# Side-chain replacements in a minibinder against an HxlR-type helix-turn-helix protein

The starting design is a 66-residue minibinder that lays two helices against an HxlR-type helix-turn-helix protein from the Terrabacteria group.

Target sequence: MGTPEGNVSGQGCPILYALSIIGQKWKLPLLWYLHERPTTRFNELKRRVPGISNLMLTKSLRELEGAGLVLRDQRDTVPPHVEYSLTARGEALLPALNELYSWGVEQMRLGADEAGAPAADRPAR

Starting design: DEEELRAMEKDIRKLERMIRAVENAPDAGSAEAQAELRLLRQDRSDIIIERDGVLRRMEQERRRAQ

In silico complex, binder last:
Amino acid sequence: MGTPEGNVSGQGCPILYALSIIGQKWKLPLLWYLHERPTTRFNELKRRVPGISNLMLTKSLRELEGAGLVLRDQRDTVPPHVEYSLTARGEALLPALNELYSWGVEQMRLGADEAGAPAADRPAR
Amino acid sequence: DEEELRAMEKDIRKLERMIRAVENAPDAGSAEAQAELRLLRQDRSDIIIERDGVLRRMEQERRRAQ
């Protein structure tokens, strides 16, 4: 199966292409939390992603919106507020993100077992 | 609430400094500089919207506590 190539040096790696879109530390966690809560405000997202600053959150959301994965909707309430949600394209990533989540849970379990277990007679899997 | 408000105000001041730096640069009129200003101003505006929401919630809580 042929891989399309553009004007730049061709690389056929879809993983590198995906990382050019979602490879920043905060973007996958944000997409995960937006999936869990269909419309979410900025401060709620900030509370759910520990350690993210307001600057990094607004930049990450702007970049996800620019990539077509997140919808930003400024509501005409008093006072106005902004709600974020996934687009259909953002939702299409969720099956892969679910697999990554499951892999992550297992890696966290393996890491905890190694830290708390004596000697190496404890195979993890 | 007080910690959250402090963090927002700190980040707003940082964005204001970044905006002034771009506005005062020799290439401020360039298309690239103007695009950067638009993004920084949008980021600032988004945080101000959220800060104002926090301030209103705190004011409502003060009224209910009397």

On the binder's first helix, D11 hydrogen-bonds to target N54 and joins K14 and L15 around target L55, while E4 pairs with target R47. On the second, D43 and D46 form salt bridges with target R62 and R72, respectively, and I47 rests against target N54 and T58. Farther along, I49 and E50 meet the target's strands at V82 and F42, and R56 reaches a target loop at P79. All structures and binding effects here are computed, and none has been measured.

1. Is the predicted effect of R56Y on affinity positive, negative, or null? Result: Strongly positive. Arginine lies against target P79 alone, whereas tyrosine covers both V78 and P79. Its broad ring probably suits this nonpolar loop better than a flexible, charged chain. This candidate becomes the working design, the best so far and the basis for comparison.

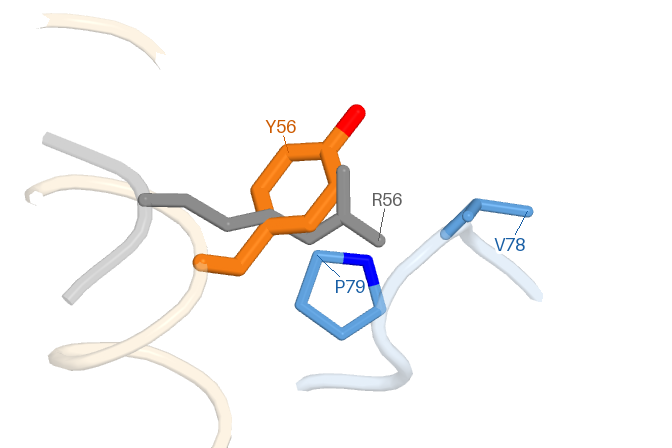
R56Y beside target V78 and P79, with the old side chain gray, the new one orange and target residues blue. Each close-up shows one of several predicted models, with close polar atoms joined by dashes; the discussion ignores those that don't recur across predictions.

2. Following I47E, how does the binder compare with the working design? Result: It is predicted to bind far worse. Isoleucine sits against target N54 and T58, but glutamate cannot be placed reliably. Putting a charge where a hydrophobic side chain packs is a likely cost, and I47 stays.

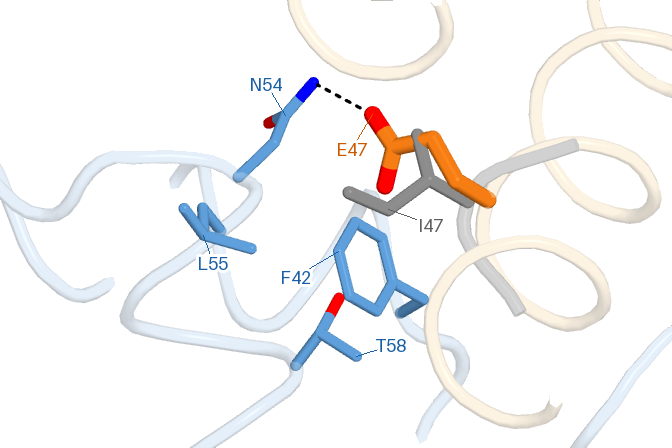
I47E with target F42, N54, L55 and T58.

3. What is the binding outcome of A7S/M18L? Result: Essentially unchanged binding in the model. Serine turns a glancing contact with target N54 into a hydrogen bond, while leucine loses methionine's faint touch on target L55. The effects may be small or may cancel, and neither replacement is kept.

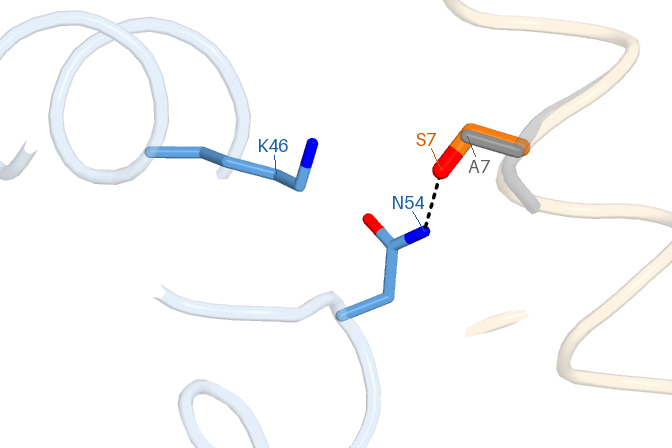
A7S near target K46 and N54.

4. Is the computed effect of E4R/I49M on affinity positive, negative, or null? Result: Negative. Reversing the charge at position 4 removes the salt bridge to target R47 and leaves arginine grazing target N43. Methionine packs against target Q74, P80, H81 and V82, a region isoleucine only skims, but binder Y56 loses target V78. Either replacement could be responsible, and both are dropped.

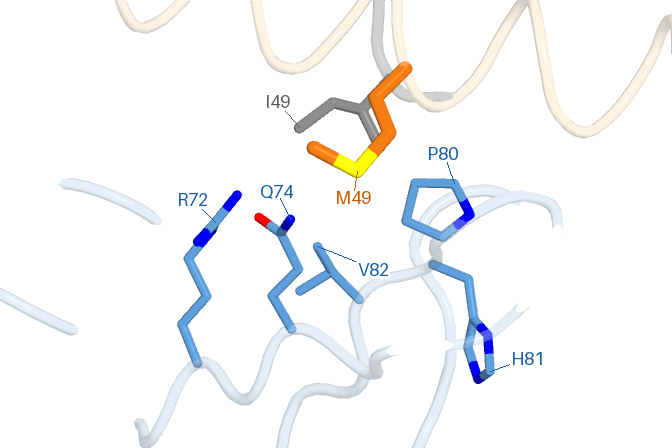
I49M among target R72, Q74, P80, H81 and V82.

5. How does Y56I compare with the working design? Result: It is expected to bind much worse. Isoleucine keeps target P79 but, like the original arginine, misses V78. Hydrophobic character alone seems insufficient without the reach to span both, so Y56 remains.

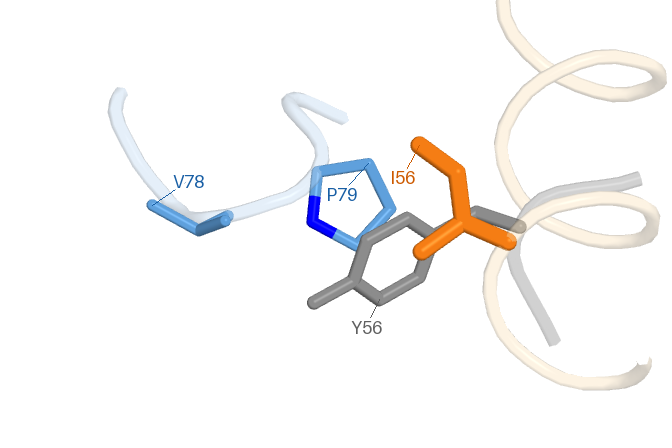
Y56I beside target V78 and P79.

6. What happens to binding with D46L? Result: Predicted binding is impaired. Leucine trades the salt bridge to target R72 for packing against F42, T58 and V82, and binder D11 loses its hydrogen bond to the backbone of target N54. The added packing apparently does not repay these polar losses, and D46 stays.

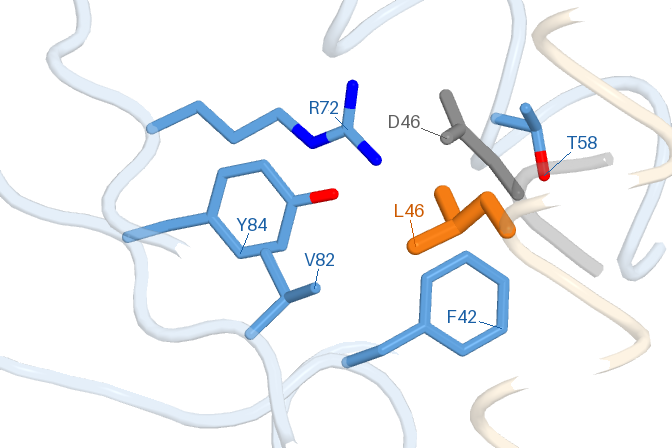
D46L with target F42, T58, R72, V82 and Y84.

7. Is the modelled effect of L15W on affinity positive, negative, or null? Result: Strongly negative. Tryptophan keeps target L55 and adds T58, and binder I47 and I49 gain packing. However, the first helix loses E4's salt bridge, D11's bond to the target backbone and K14's contact with target L55. The bulky ring may shift that helix, so L15 is retained.

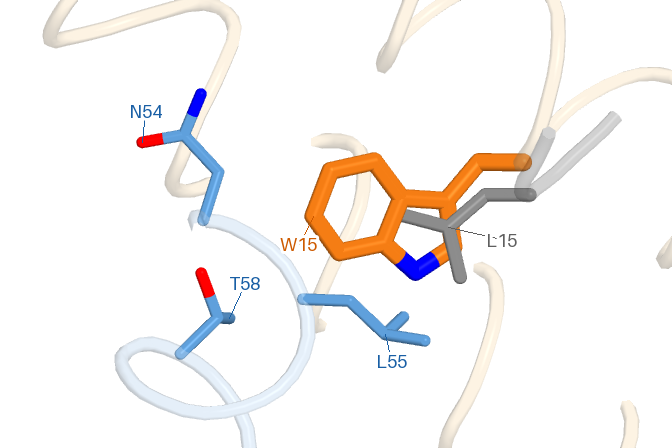
L15W near target N54, L55 and T58.

8. Following E50Q/Y56F, how does the binder compare with the working design? Result: It is predicted to bind worse. Glutamine meets target F42 as glutamate does, while phenylalanine keeps target P79 but loses V78. The reduced loop contact may matter, though it cannot be separated from the lost charge at position 50. Neither replacement carries forward.

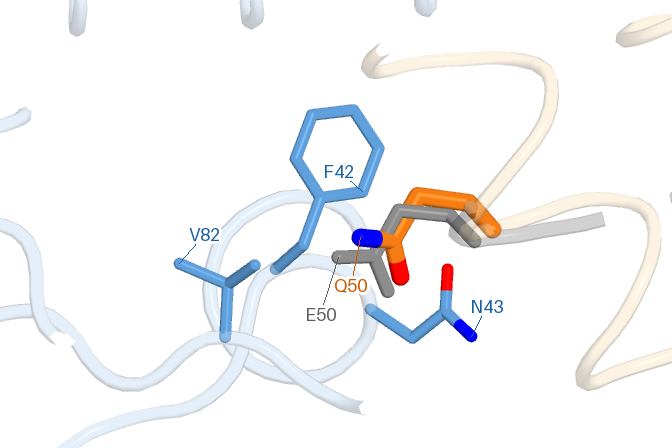
E50Q with target F42, N43 and V82.

9. What is the binding outcome of D43I? Result: Improved binding in the model. Isoleucine gives up the salt bridge to target R62, keeps T58 and adds K59. Binder M8, L39 and D46 gain packing, although E4's salt bridge and D11's hydrogen bonds disappear. This site seems to prefer a nonpolar partner for the target's threonine and the carbon stem of its lysine. I43 enters the working design.

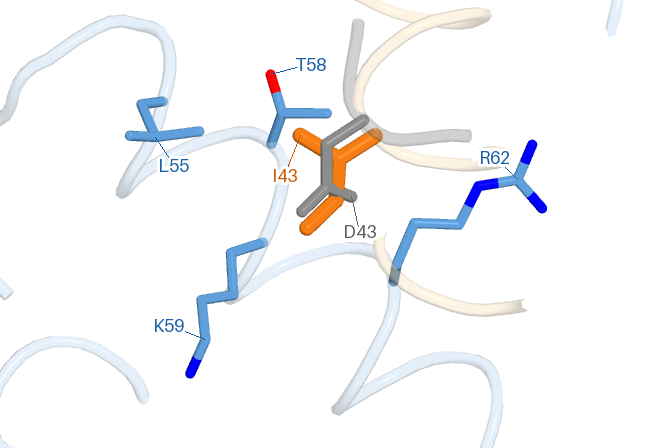
D43I among target L55, T58, K59 and R62.

10. Is the expected effect of I43M/D46S on affinity positive, negative, or null? Result: Positive. Methionine keeps target T58 and K59 and also reaches L55. Serine hydrogen-bonds to target R62 and R72 in place of aspartate's salt bridges, and binder D11 regains a hydrogen bond to target N54. This comparison alone cannot divide the credit, and both replacements carry forward.

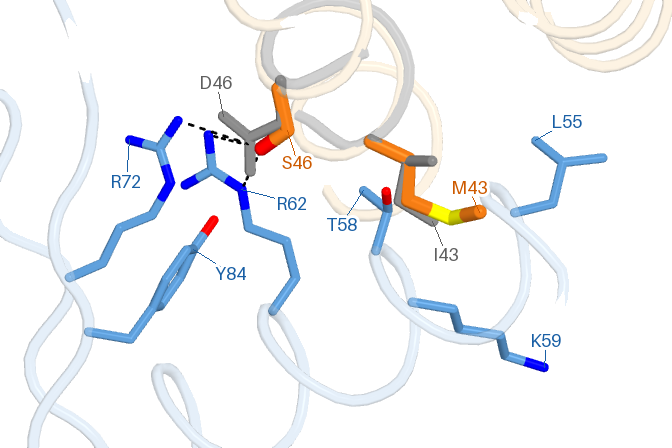
I43M/D46S with target L55, T58, K59, R62 and R72.

11. How does M43I compare with the working design? Result: It is predicted to bind far worse. Isoleucine touches target R62 instead of L55, and binder D11 again loses its hydrogen bond to target N54. With S46 held constant, this candidate isolates methionine's advantage, which plausibly comes from its longer, unbranched chain. M43 stays.

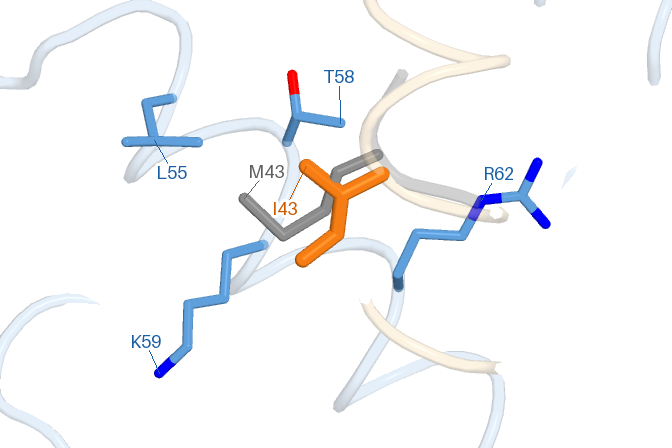
M43I beside target L55, T58, K59 and R62.

12. What does D11P do to binding? Result: Computed binding is severely impaired. Aspartate hydrogen-bonds to target N54 and leans on L55, whereas the proline variant has no dependable bound arrangement. Proline cannot make that side-chain bond and probably distorts the first helix, so D11 is kept.

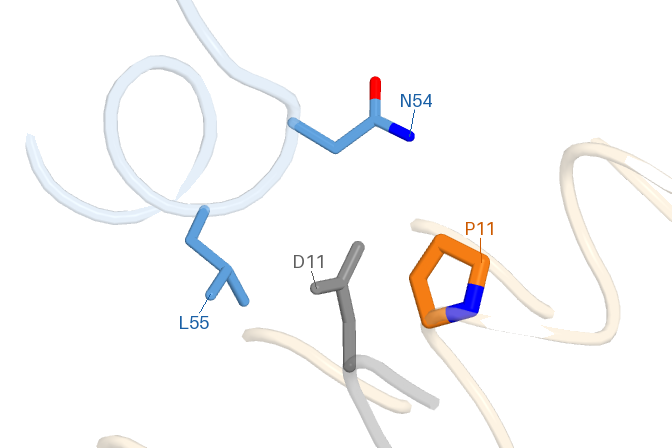
D11P near target N54 and L55.

13. Is the predicted effect of M43W on affinity positive, negative, or null? Result: Strongly negative. Methionine's fit among target L55, T58 and K59 gives way to an uncertain placement. A rigid double ring may be too large for this space, and M43 remains.

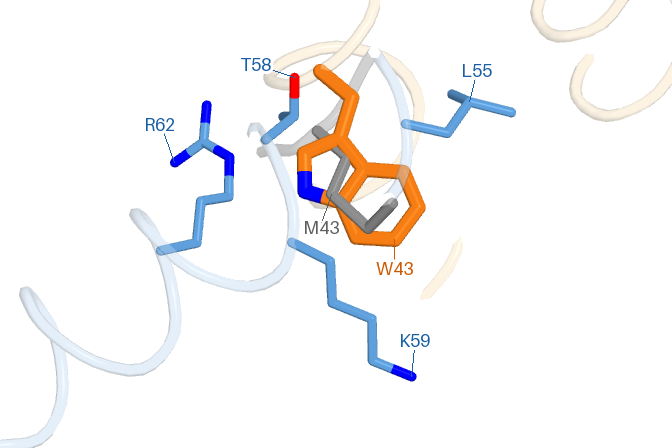
M43W among target L55, T58, K59 and R62.

14. Following E50M, how does the binder compare with the working design? Result: It is expected to bind worse. Both side chains lie against target F42, but binder D11 loses its bond to target N54 and binder I47 loses target T58. The cost may therefore be indirect. E50 is retained.

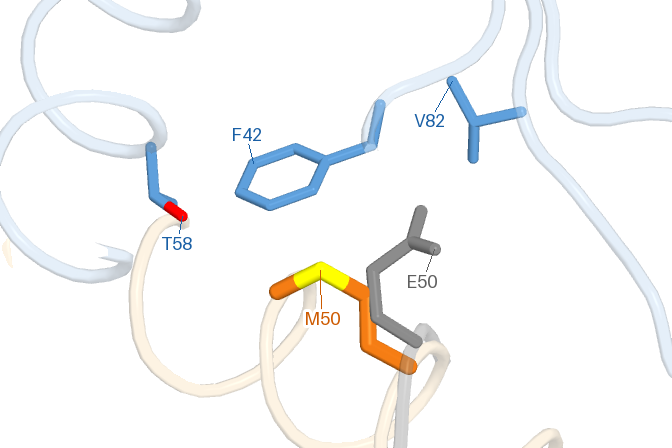
E50M with target F42, T58 and V82.

15. What is the binding outcome of Q42E? Result: Impaired binding in the model. Both residues pack against target R62 and share a backbone hydrogen bond with it, and the new charge forms no salt bridge. Binder L39 loses target E63, but the contacts offer no clear explanation. Q42 stays.

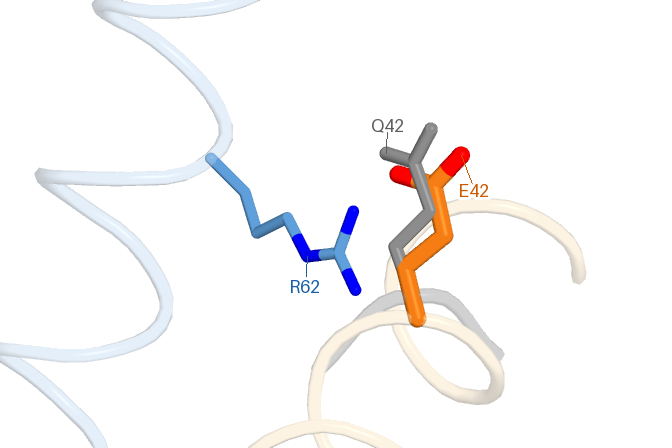
Q42E beside target R62.

16. Is the computed effect of S46D on affinity positive, negative, or null? Result: Positive. Aspartate replaces serine's hydrogen bonds to target R62 and R72 with salt bridges and adds a hydrogen bond to T58. A negative charge appears well suited between the arginines, which suggests that methionine drives the gain in candidate 10. D46 returns to the working design.

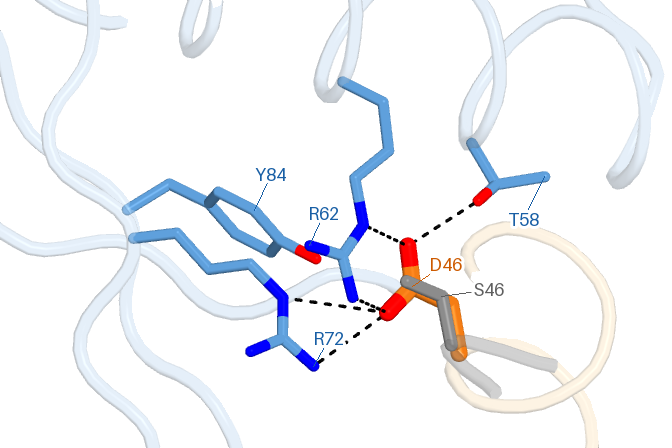
S46D among target T58, R62, R72 and Y84.

17. How does D46G compare with the working design? Result: It is predicted to bind worse. Glycine loses the bond to target T58 and the salt bridges, scarcely reaching R62 and R72. Those losses probably explain the decline, and glycine may also loosen the helix. D46 is kept.

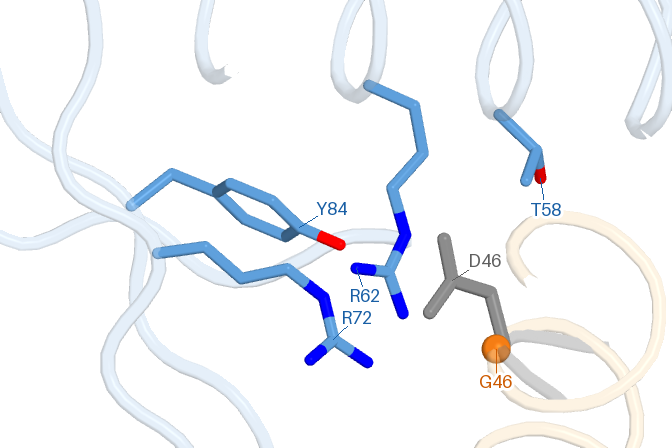
D46G with target T58, R62, R72 and Y84.

18. What happens to binding with M8F? Result: Predicted binding is about the same. Phenylalanine settles against target N54, which methionine only brushes, but the closer contact brings no evident benefit. M8 remains.

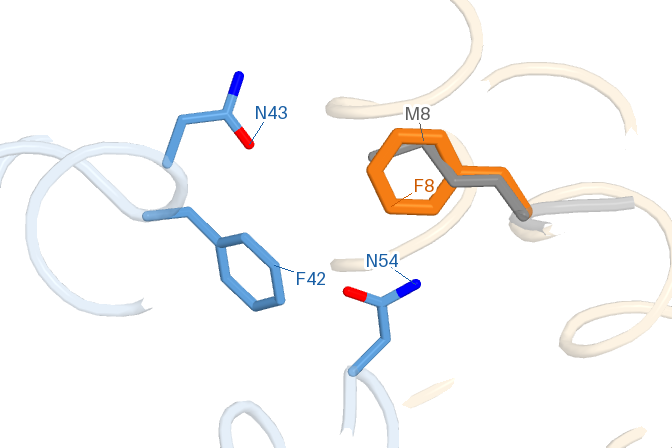
M8F near target F42, N43 and N54.

The best design overall is candidate 16, which differs from the start by D43M/R56Y. It is predicted to bind far better than the starting design, and its interface is modelled with confidence.

Final design: DEEELRAMEKDIRKLERMIRAVENAPDAGSAEAQAELRLLRQMRSDIIIERDGVLYRMEQERRRAQ

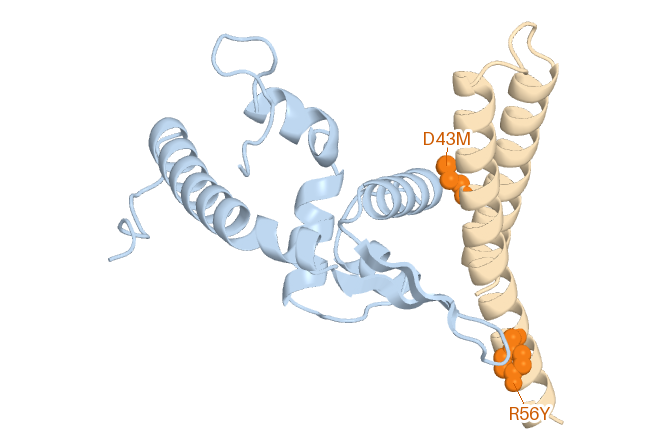
The whole final complex, with the target pale blue, the binder pale orange and the side chains that differ from the start as orange spheres.

The predictions favor a binder whose second helix matches three neighboring parts of the target. Position 43 does best with a flexible, nonpolar methionine across target L55, T58 and K59. Position 46 does best with aspartate between target R62 and R72, and position 56 with tyrosine over target V78 and P79. In support, they favor keeping binder D11 bonded to target N54, L15 against target L55, I47 against target N54 and T58, Q42 beside target R62, and E50 at target F42.

They disfavor tryptophan at binder positions 15 and 43, proline at 11, glutamate at 42 and 47, methionine at 50, isoleucine at 56, and loss of the acid at 46. Extra contact alone does not reliably improve predicted binding, so a replacement should be judged by its fit in size and charge and by what it disturbs elsewhere.